# Reading mutations in a nanobody against an ACB domain-containing protein

The target is an ACB domain-containing protein from Basidiomycota: MRYTSAQFDKAVATVGQLPKDGPVKPSQPDQLVFYGLYKQATVGDVNTSRPGMMDFVGKAKWDAWKNNEGLSSDDAKSKYVEAFLDILAKNDNEEGAKYKAEIEFA

The starting nanobody, numbered sequentially rather than by an antibody scheme, is: QLQLVESGGGLVQAGGSLRLSCTASGSSDKMGWFRQGPGKEREFVASIVVSSGSTYYVDSVKGRFTISRDNAKNTLYLQMNSLKSEDTAVYYCAALRTISGINIGHWGKGTRVTVSS

Predicted complex (target, then binder):
């Protein structure tokens, strides 16, 4: 395990509180990655049927979760933190550097 | 276990200066200062990458605070100039170590800085 539960909790809180008009803007694919890893970390393997019947958003979310099937909670938590820190590193801005430090030191 | 001991906090008048110190019991990959004001969440102030010396600051302290490190003494410093009442907080030293593939943050107990008008 590369990151701790405390670092995961801080990353989740940070992602959920990102200002819409701020310099850190996860893409729609990034948000699905976060969702899938969050579900794997907190629930475990996907335990529902894949949505149908014009539920395109539900299908995308279910697929993102299913993609992590087999990961342990600790591994999913570490991958969540890693995914968000990678986004912060690519954007190289002061607000991102603040978030990175807050998560790393958590 | 890595231990961090802060010192140098105190009461200072607005416009004044203080230098905080933090002695680490061992090596680390990155060190930093955080602060927690009354009734507020802990916030990042400054960090330094030990190997490269690269530094990062929050905007509110840029130009006023300087983070530095004495590698021989494993000691981290925060030179705080032009202090404002908003800088009143408990200041925490932090260090990152990777142990057995785990990235772990370590914290000191903090040192109190009070800036009076």
């Amino acid at each position: 395990m590369r990151y701790t539960s405390a670092q995961f909790d801080k990353a989740v809180a940070t992602v959920g509180q990102l200002p819409k008009d701020g310099p850190v803007k996860p893409s729609q694919p990034d948000q699905l990655v976060f969702y899938g890893l969050y579900k794997q970390a907190t629930v475990g393997d996907v335990n529902t049927s894949r949505p149908g019947m014009m539920d395109f958003v539900g299908k995308a979310k279910w697929d993102a979760w299913k993609n992590n099937e087999g990961l342990s909670s600790d591994d999913a938590k570490s991958k969540y933190v890693e995914a968000f820190l990678d986004i912060l590193a690519k954007n190289d801005n002061e607000e991102g550097a603040k978030y990175k430090a807050e998560i790393e030191f958590a | 276990q890595l231990q961090l001991v802060e010192s140098g906090g105190g009461l200072v008048q607005a416009g004044g200066s203080l230098r905080l110190s933090c002695t680490a019991s061992g090596s680390s990959d990155k060190m930093g200062w955080f602060r927690q004001g009354p009734g507020k969440e802990r916030e990042f102030v400054a960090s330094i990458v030990v190997s490269s010396g690269s530094t990062y600051y929050v905007d509110s302290v840029k130009g006023r605070f300087t983070i530095s490190r004495d590698n021989a003494k494993n000691t981290l410093y925060l030179q705080m100039n032009s202090l404002k009442s908003e800088d009143t907080a408990v200041y925490y030293c932090a260090a990152l170590r990777t142990i057995s593939g785990i990235n772990i943050g370590h914290w000191g107990k903090g040192t109190r800085v009070t800036v009076s008008s």

All structures and changes in binding here are computed predictions, and none has been checked by measurement.

## G101W

Binder G101, in the CDR3 loop, only grazes target M1 and R2. How does G101W alter the way the binder recognises the target?

Predicted recognition worsens sharply, and the starting design remains the parent, the design on which mutations are made. No reliable complex emerges. The loop may lack room for tryptophan, or may need glycine's flexibility.

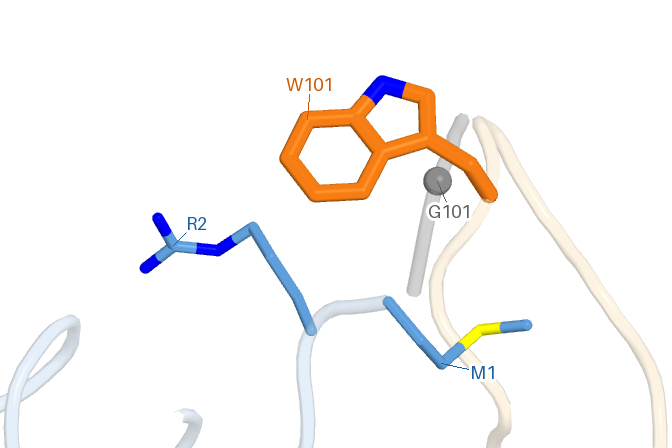
G101W beside target M1 and R2, with the old residue gray, the new side chain orange and the target's residues blue. In every panel, a dashed line is a polar contact in that particular model; the description keeps to bonds found in a majority of the models.

## A94E

At the base of CDR3, binder A94 rests against target F105. How does the A94E mutant fare compared with the parent?

It is predicted to fare far worse and is dropped. Its placement on the target is uncertain, probably because a longer, charged side chain suits this snug, nonpolar spot poorly.

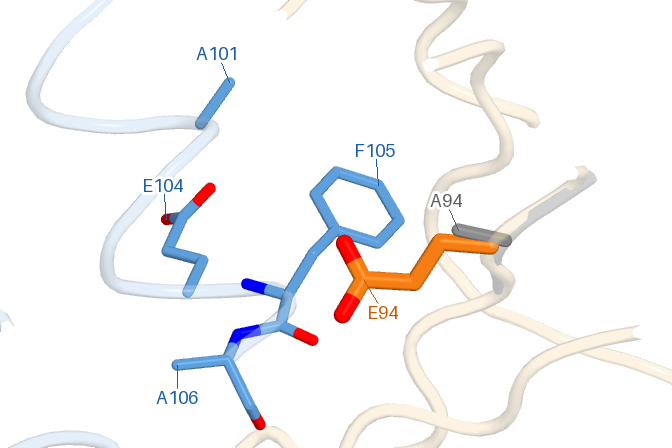
A94E laid onto the parent's pose, with target A101, E104, F105 and A106.

## G105S

Binder G105, late in CDR3, makes only faint contact with target F105. How does binding shift, if at all, with G105S?

Predicted binding shifts upward, and this mutant becomes the parent. The serine lies against target F105 and hydrogen-bonds to the backbone of F105 and A106. That grip apparently outweighs two losses: binder F34's contact with target A101, and binder N103's backbone hydrogen bond to target Q7.

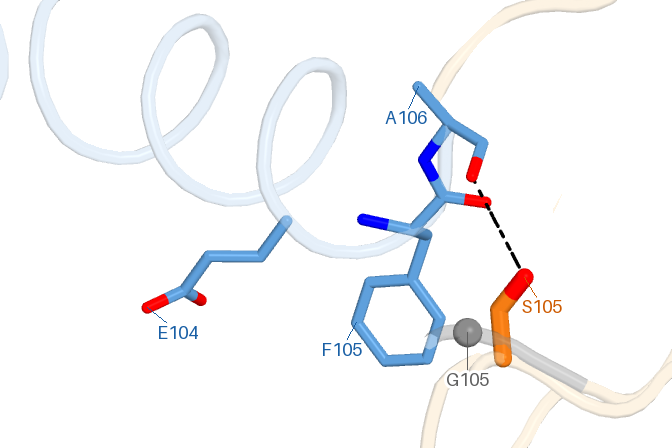
G105S with target E104, F105 and A106.

## L96K and S105T

Binder L96, in CDR3, leans on target E104 and F105, while binder S105 bonds to the nearby target backbone. If L96K and S105T go in together, is the complex more or less stable?

It is predicted to be much less stable, so neither is kept. No convincing arrangement is found. Putting a charge where leucine covers an aromatic ring may be costly, though this pair cannot apportion the blame.

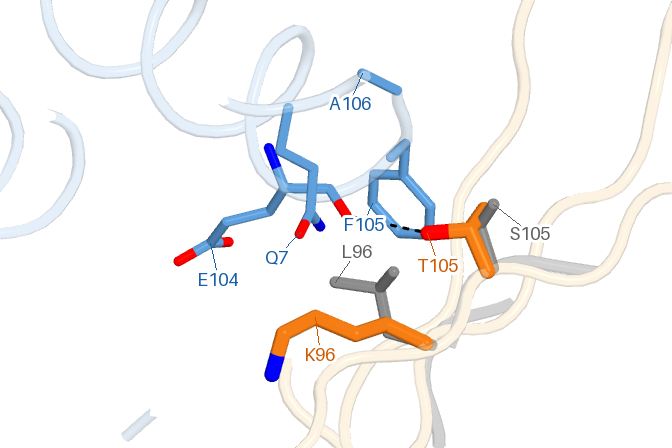
L96K and S105T with target Q7, E104, F105 and A106.

## K30D

Binder K30, in CDR1, forms a salt bridge with target E104 and touches F105, though it also lies near the target's positive K100. What's the verdict on K30D?

Strongly unfavourable, with much weaker predicted binding, so lysine stays. The salt bridge and ring contact disappear, and aspartate sits near the negative target E104. Attraction has probably become repulsion.

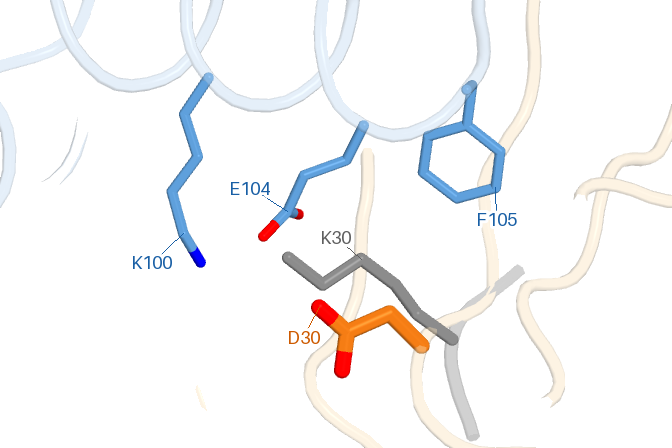
K30D with target K100, E104 and F105.

## Y56V and I102T

Binder Y56, at the end of CDR2, contacts target A97, and binder I102, in CDR3, skims target M1 and R2. How do Y56V and I102T alter recognition?

Predicted recognition improves, and both pass into the parent. V56 still meets target A97, and T102 settles against target R2. Neighbouring binder N103 gains contact with target Y3 and backbone hydrogen bonds to R2 and Q7. A better-seated loop is a plausible cause, but neither mutation can take the credit alone.

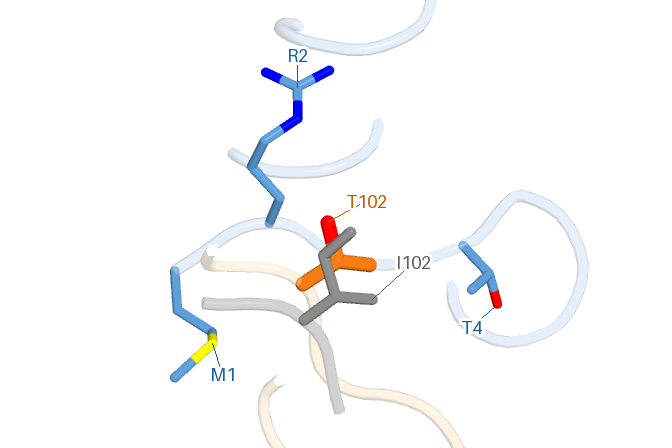
I102T with target M1, R2 and T4.

## S105T

Binder S105 touches target F105 and bonds to the backbone of F105 and A106. How does S105T, which adds a methyl group, fare on its own?

It fares worse in the prediction, and serine stays. Threonine still touches F105 but loses the hydrogen bonds, while binder N103 loses its links to target R2, Y3 and Q7. The branch may misalign the hydroxyl and nudge the loop.

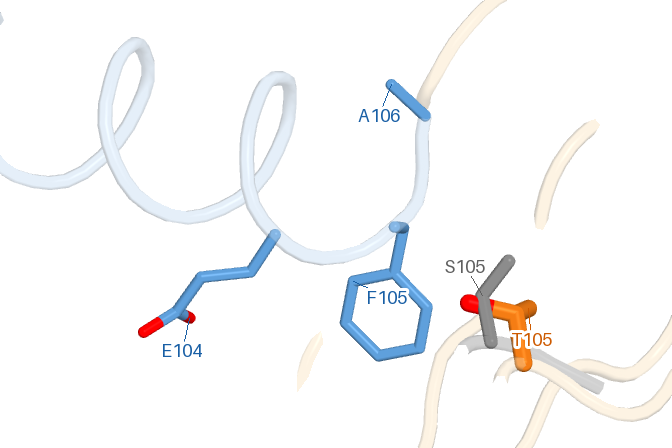
S105T with target E104, F105 and A106.

## S105V

S105V replaces the same binder serine, hydrogen-bonded to the target's last residues, with a branched, nonpolar side chain. Which way does binding shift, if at all?

Computed binding shifts downward, leaving the parent as it is. Valine keeps the contact with target F105 but has no hydroxyl, and the hydrogen bonds go. Binder T102 and N103 also lose contacts with target M1 and R2. New packing by binder F44 and V56 seems too little to compensate.

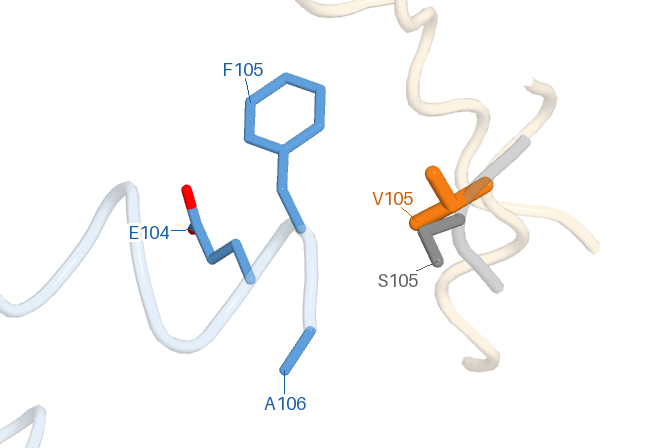
S105V with target E104, F105 and A106.

## N103S and S105T

Binder N103 lies against target M1 and Y3 and bonds through its backbone to R2 and Q7, while binder S105 holds target F105 and A106. With N103S and S105T, is the complex more or less stable?

Less stable, by prediction, and the pair is set aside. T105 bonds to the backbone of target E104 and F105, but S103 hardly reaches the target, and binder W107 loses its hold on F105. Since S105T is unfavourable alone, the share due to N103S is unclear.

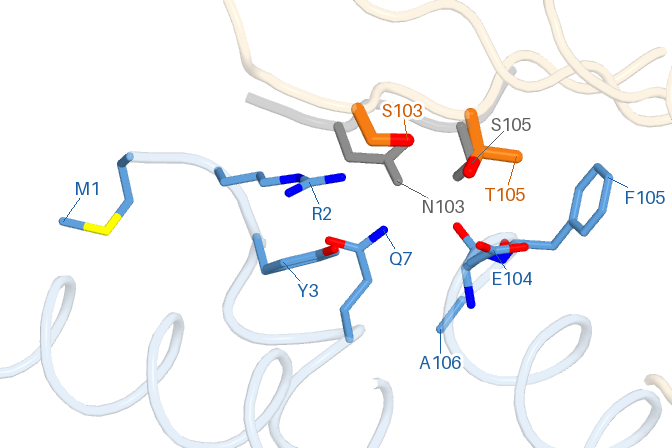
N103S and S105T with target M1, R2, Y3, Q7, E104, F105 and A106.

## G101L and T102S

In this parent, binder G101 shares a backbone hydrogen bond with target R2, and binder T102 rests on that arginine. What's the verdict on G101L with T102S?

Unfavourable: predicted binding weakens, and neither is retained. L101 preserves the bond, but S102 only brushes the target. Binder T98 loses target M1, and binder N103 loses its links to R2 and Y3. Either mutation could be loosening the loop.

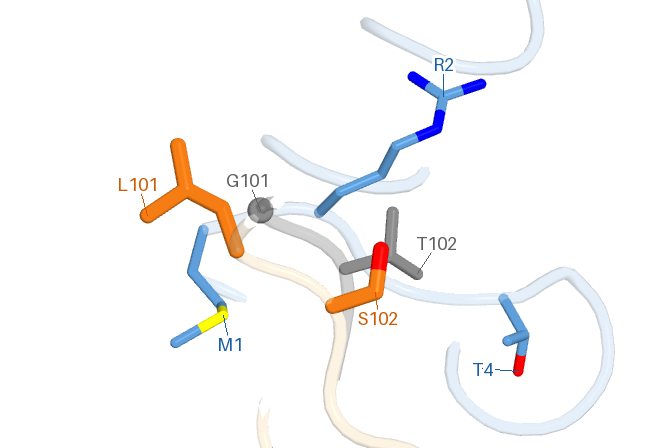
G101L and T102S with target M1, R2 and T4.

## S105D

S105D puts a carboxylate where the binder's serine bonds to the backbone of target F105 and A106. What does this do to recognition?

Predicted recognition worsens greatly, so serine remains. The mutant has no dependable position on the target. Aspartate's charged side chain cannot donate a hydrogen bond as serine's can, and nearby target E104 may repel it.

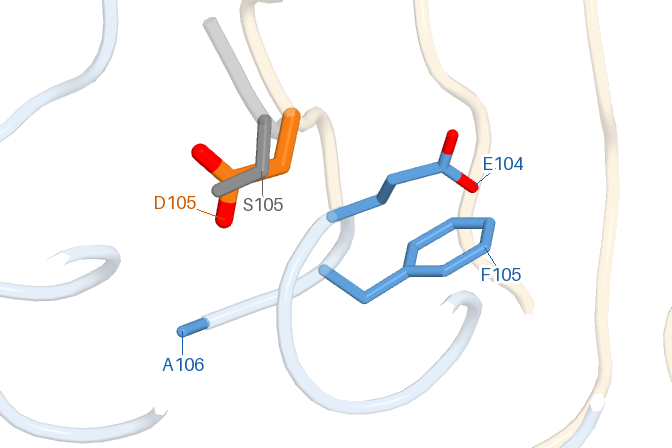
S105D with target E104, F105 and A106.

## A94Y

Binder A94 meets target F105 with just a methyl side chain, and A94Y offers an aromatic ring instead. How does this mutant compare with the parent?

It is predicted to do far worse and is discarded. The complex cannot be modelled with confidence. Taken with A94E, this suggests that size matters here, with alanine leaving room for the target's ring.

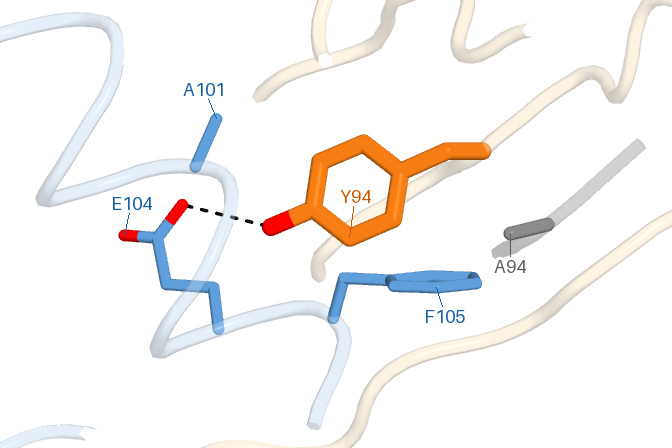
A94Y with target A101, E104 and F105.

## M31V

Binder M31, at the end of CDR1, has only marginal contact with target F105. Does binding shift with M31V?

Predicted binding hardly shifts, and the parent keeps methionine. Valine makes equally slight contact, so this side chain probably contributes little to the interface.

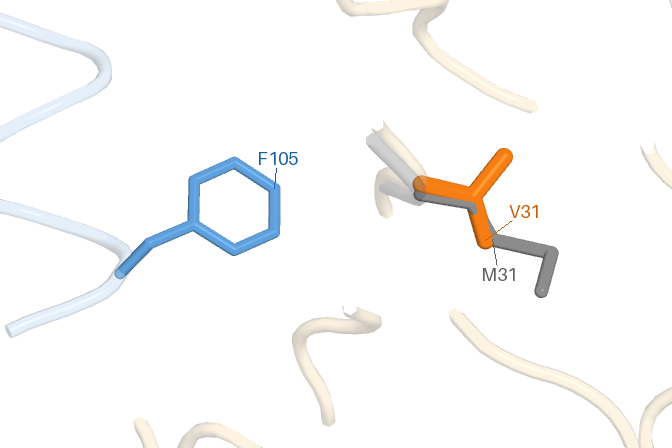
M31V with target F105.

## T98I

Binder T98, in CDR3, sits against target M1. If T98I goes in, is the complex more or less stable?

It is computed to be about equally stable, and threonine is retained. Isoleucine also touches target M1, suggesting that either branched side chain serves and the hydroxyl is dispensable.

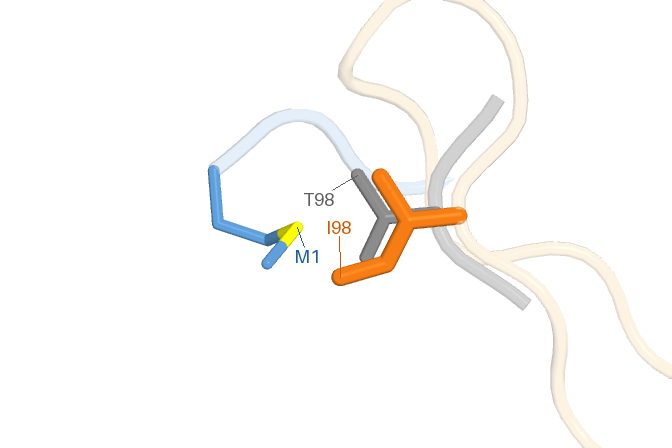
T98I with target M1.

## G32K

Binder G32, on the framework strand after CDR1, lies just within reach of target F105. What's the verdict on G32K?

Very unfavourable in the prediction, so glycine stays. No trustworthy binding mode appears. A long, charged side chain may intrude on the space that the target's ring occupies.

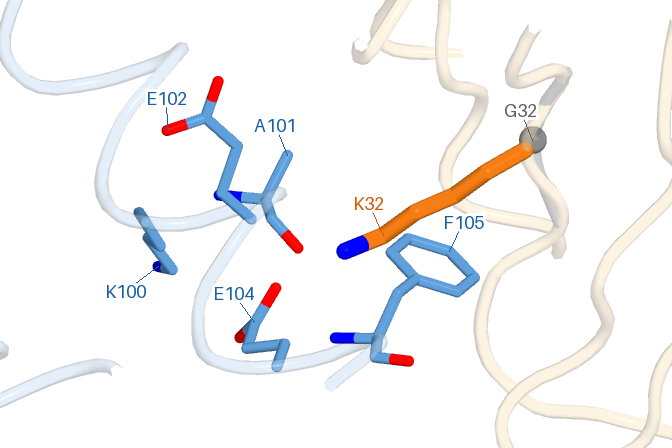
G32K laid onto the parent's pose, with target K100, A101, E102, E104 and F105.

## N103V

Binder N103 contacts target M1 and Y3, and its backbone bonds to target R2 and Q7. How does N103V alter recognition?

Predicted recognition improves, and valine joins the parent. The same contacts persist, including the hydrogen bonds, which need no asparagine side chain. The contacts alone therefore don't explain the gain, though a nonpolar residue may better suit methionine and tyrosine as neighbours.

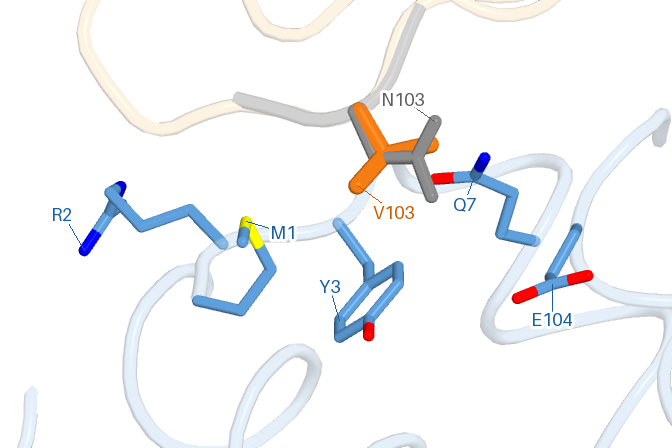
N103V with target M1, R2, Y3, Q7 and E104.

## S105Q

Binder S105 reaches the backbone of target F105 and A106 with a short polar side chain, and S105Q supplies a longer one. How does this mutant fare?

Far worse, according to the prediction, and it is not kept. Glutamine bonds to the backbone of target E104, F105 and A106, but binder V103 loses its bond to target R2 and its contact with Y3. Fitting the longer residue probably displaces the loop, at a cost that local hydrogen bonds cannot repay.

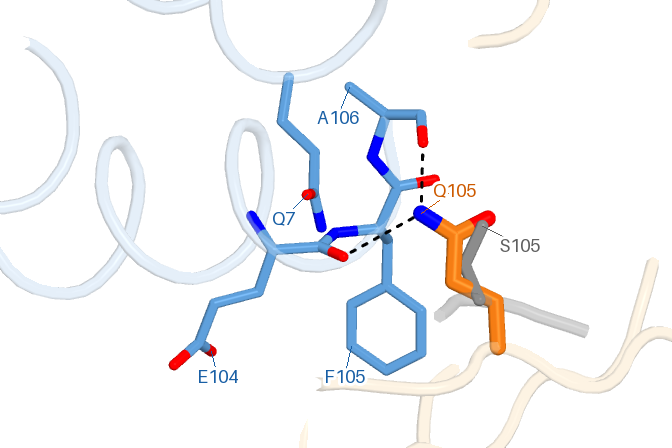
S105Q with target Q7, E104, F105 and A106.

## K30F and G101Y

Binder K30 pairs with target E104 and touches F105, while binder G101 bonds to the backbone of target R2. How does binding shift with K30F and G101Y together?

Predicted binding falls steeply, and the parent is unchanged. No well-defined complex results. Phenylalanine cannot form the salt bridge, and tyrosine echoes the bulk of G101W, so either or both may be responsible.

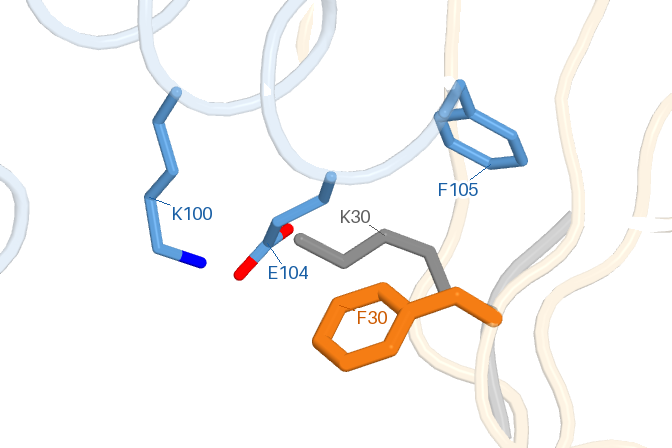
K30F with target K100, E104 and F105.

## G32F

G32F places an uncharged ring where the binder's glycine scarcely meets target F105. Is the complex more or less stable?

It is predicted to be much less stable, and glycine is kept. The binder finds no clear seat on the target. Since lysine and phenylalanine both do badly here, crowding is a likelier explanation than charge.

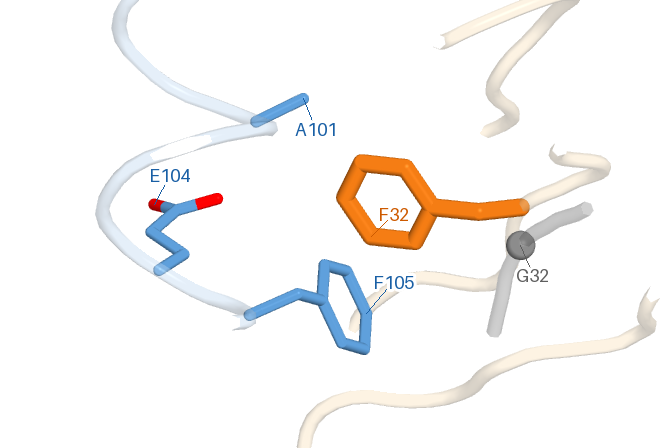
G32F with target A101, E104 and F105.

## The resulting design and what the target wants

The best design carries Y56V, I102T, N103V and G105S, and is predicted to bind far better than the start: QLQLVESGGGLVQAGGSLRLSCTASGSSDKMGWFRQGPGKEREFVASIVVSSGSTVYVDSVKGRFTISRDNAKNTLYLQMNSLKSEDTAVYYCAALRTISGTVISHWGKGTRVTVSS

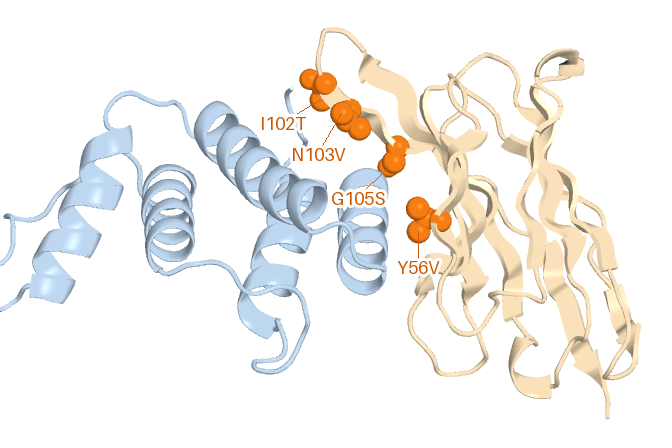
The whole final complex, with the target pale blue, the binder pale orange and the side chains that differ from the start as orange spheres.

The predictions favour a binder that surrounds target F105 without crowding it. Binder K30, F34, A94, L96, S105 and W107 all meet that residue, and K30 adds a salt bridge to target E104. Glycine at binder position 32 and alanine at 94 appear to leave the necessary room. At binder position 105, serine is the best residue tried, probably because it is small, unbranched and able to donate a hydrogen bond to the target's backbone.

They also favour CDR3 lying along the target's N-terminal residues, with binder G101 and V103 bonded to the backbone of target R2. Glycine suits position 101, and a compact nonpolar side chain suits 103. Binder T102, against target R2 and Y3, is favoured together with V56, against target A97. Binder F44, on target K98 and A101, and binder K62, paired with target E94, extend the modelled interface but are untested.

Binder positions 31 and 98 tolerate the modest swaps tried. The predictions argue against bulk at 32, 94 or 101, a negative charge at 30, and branched, long or acidic side chains at 105.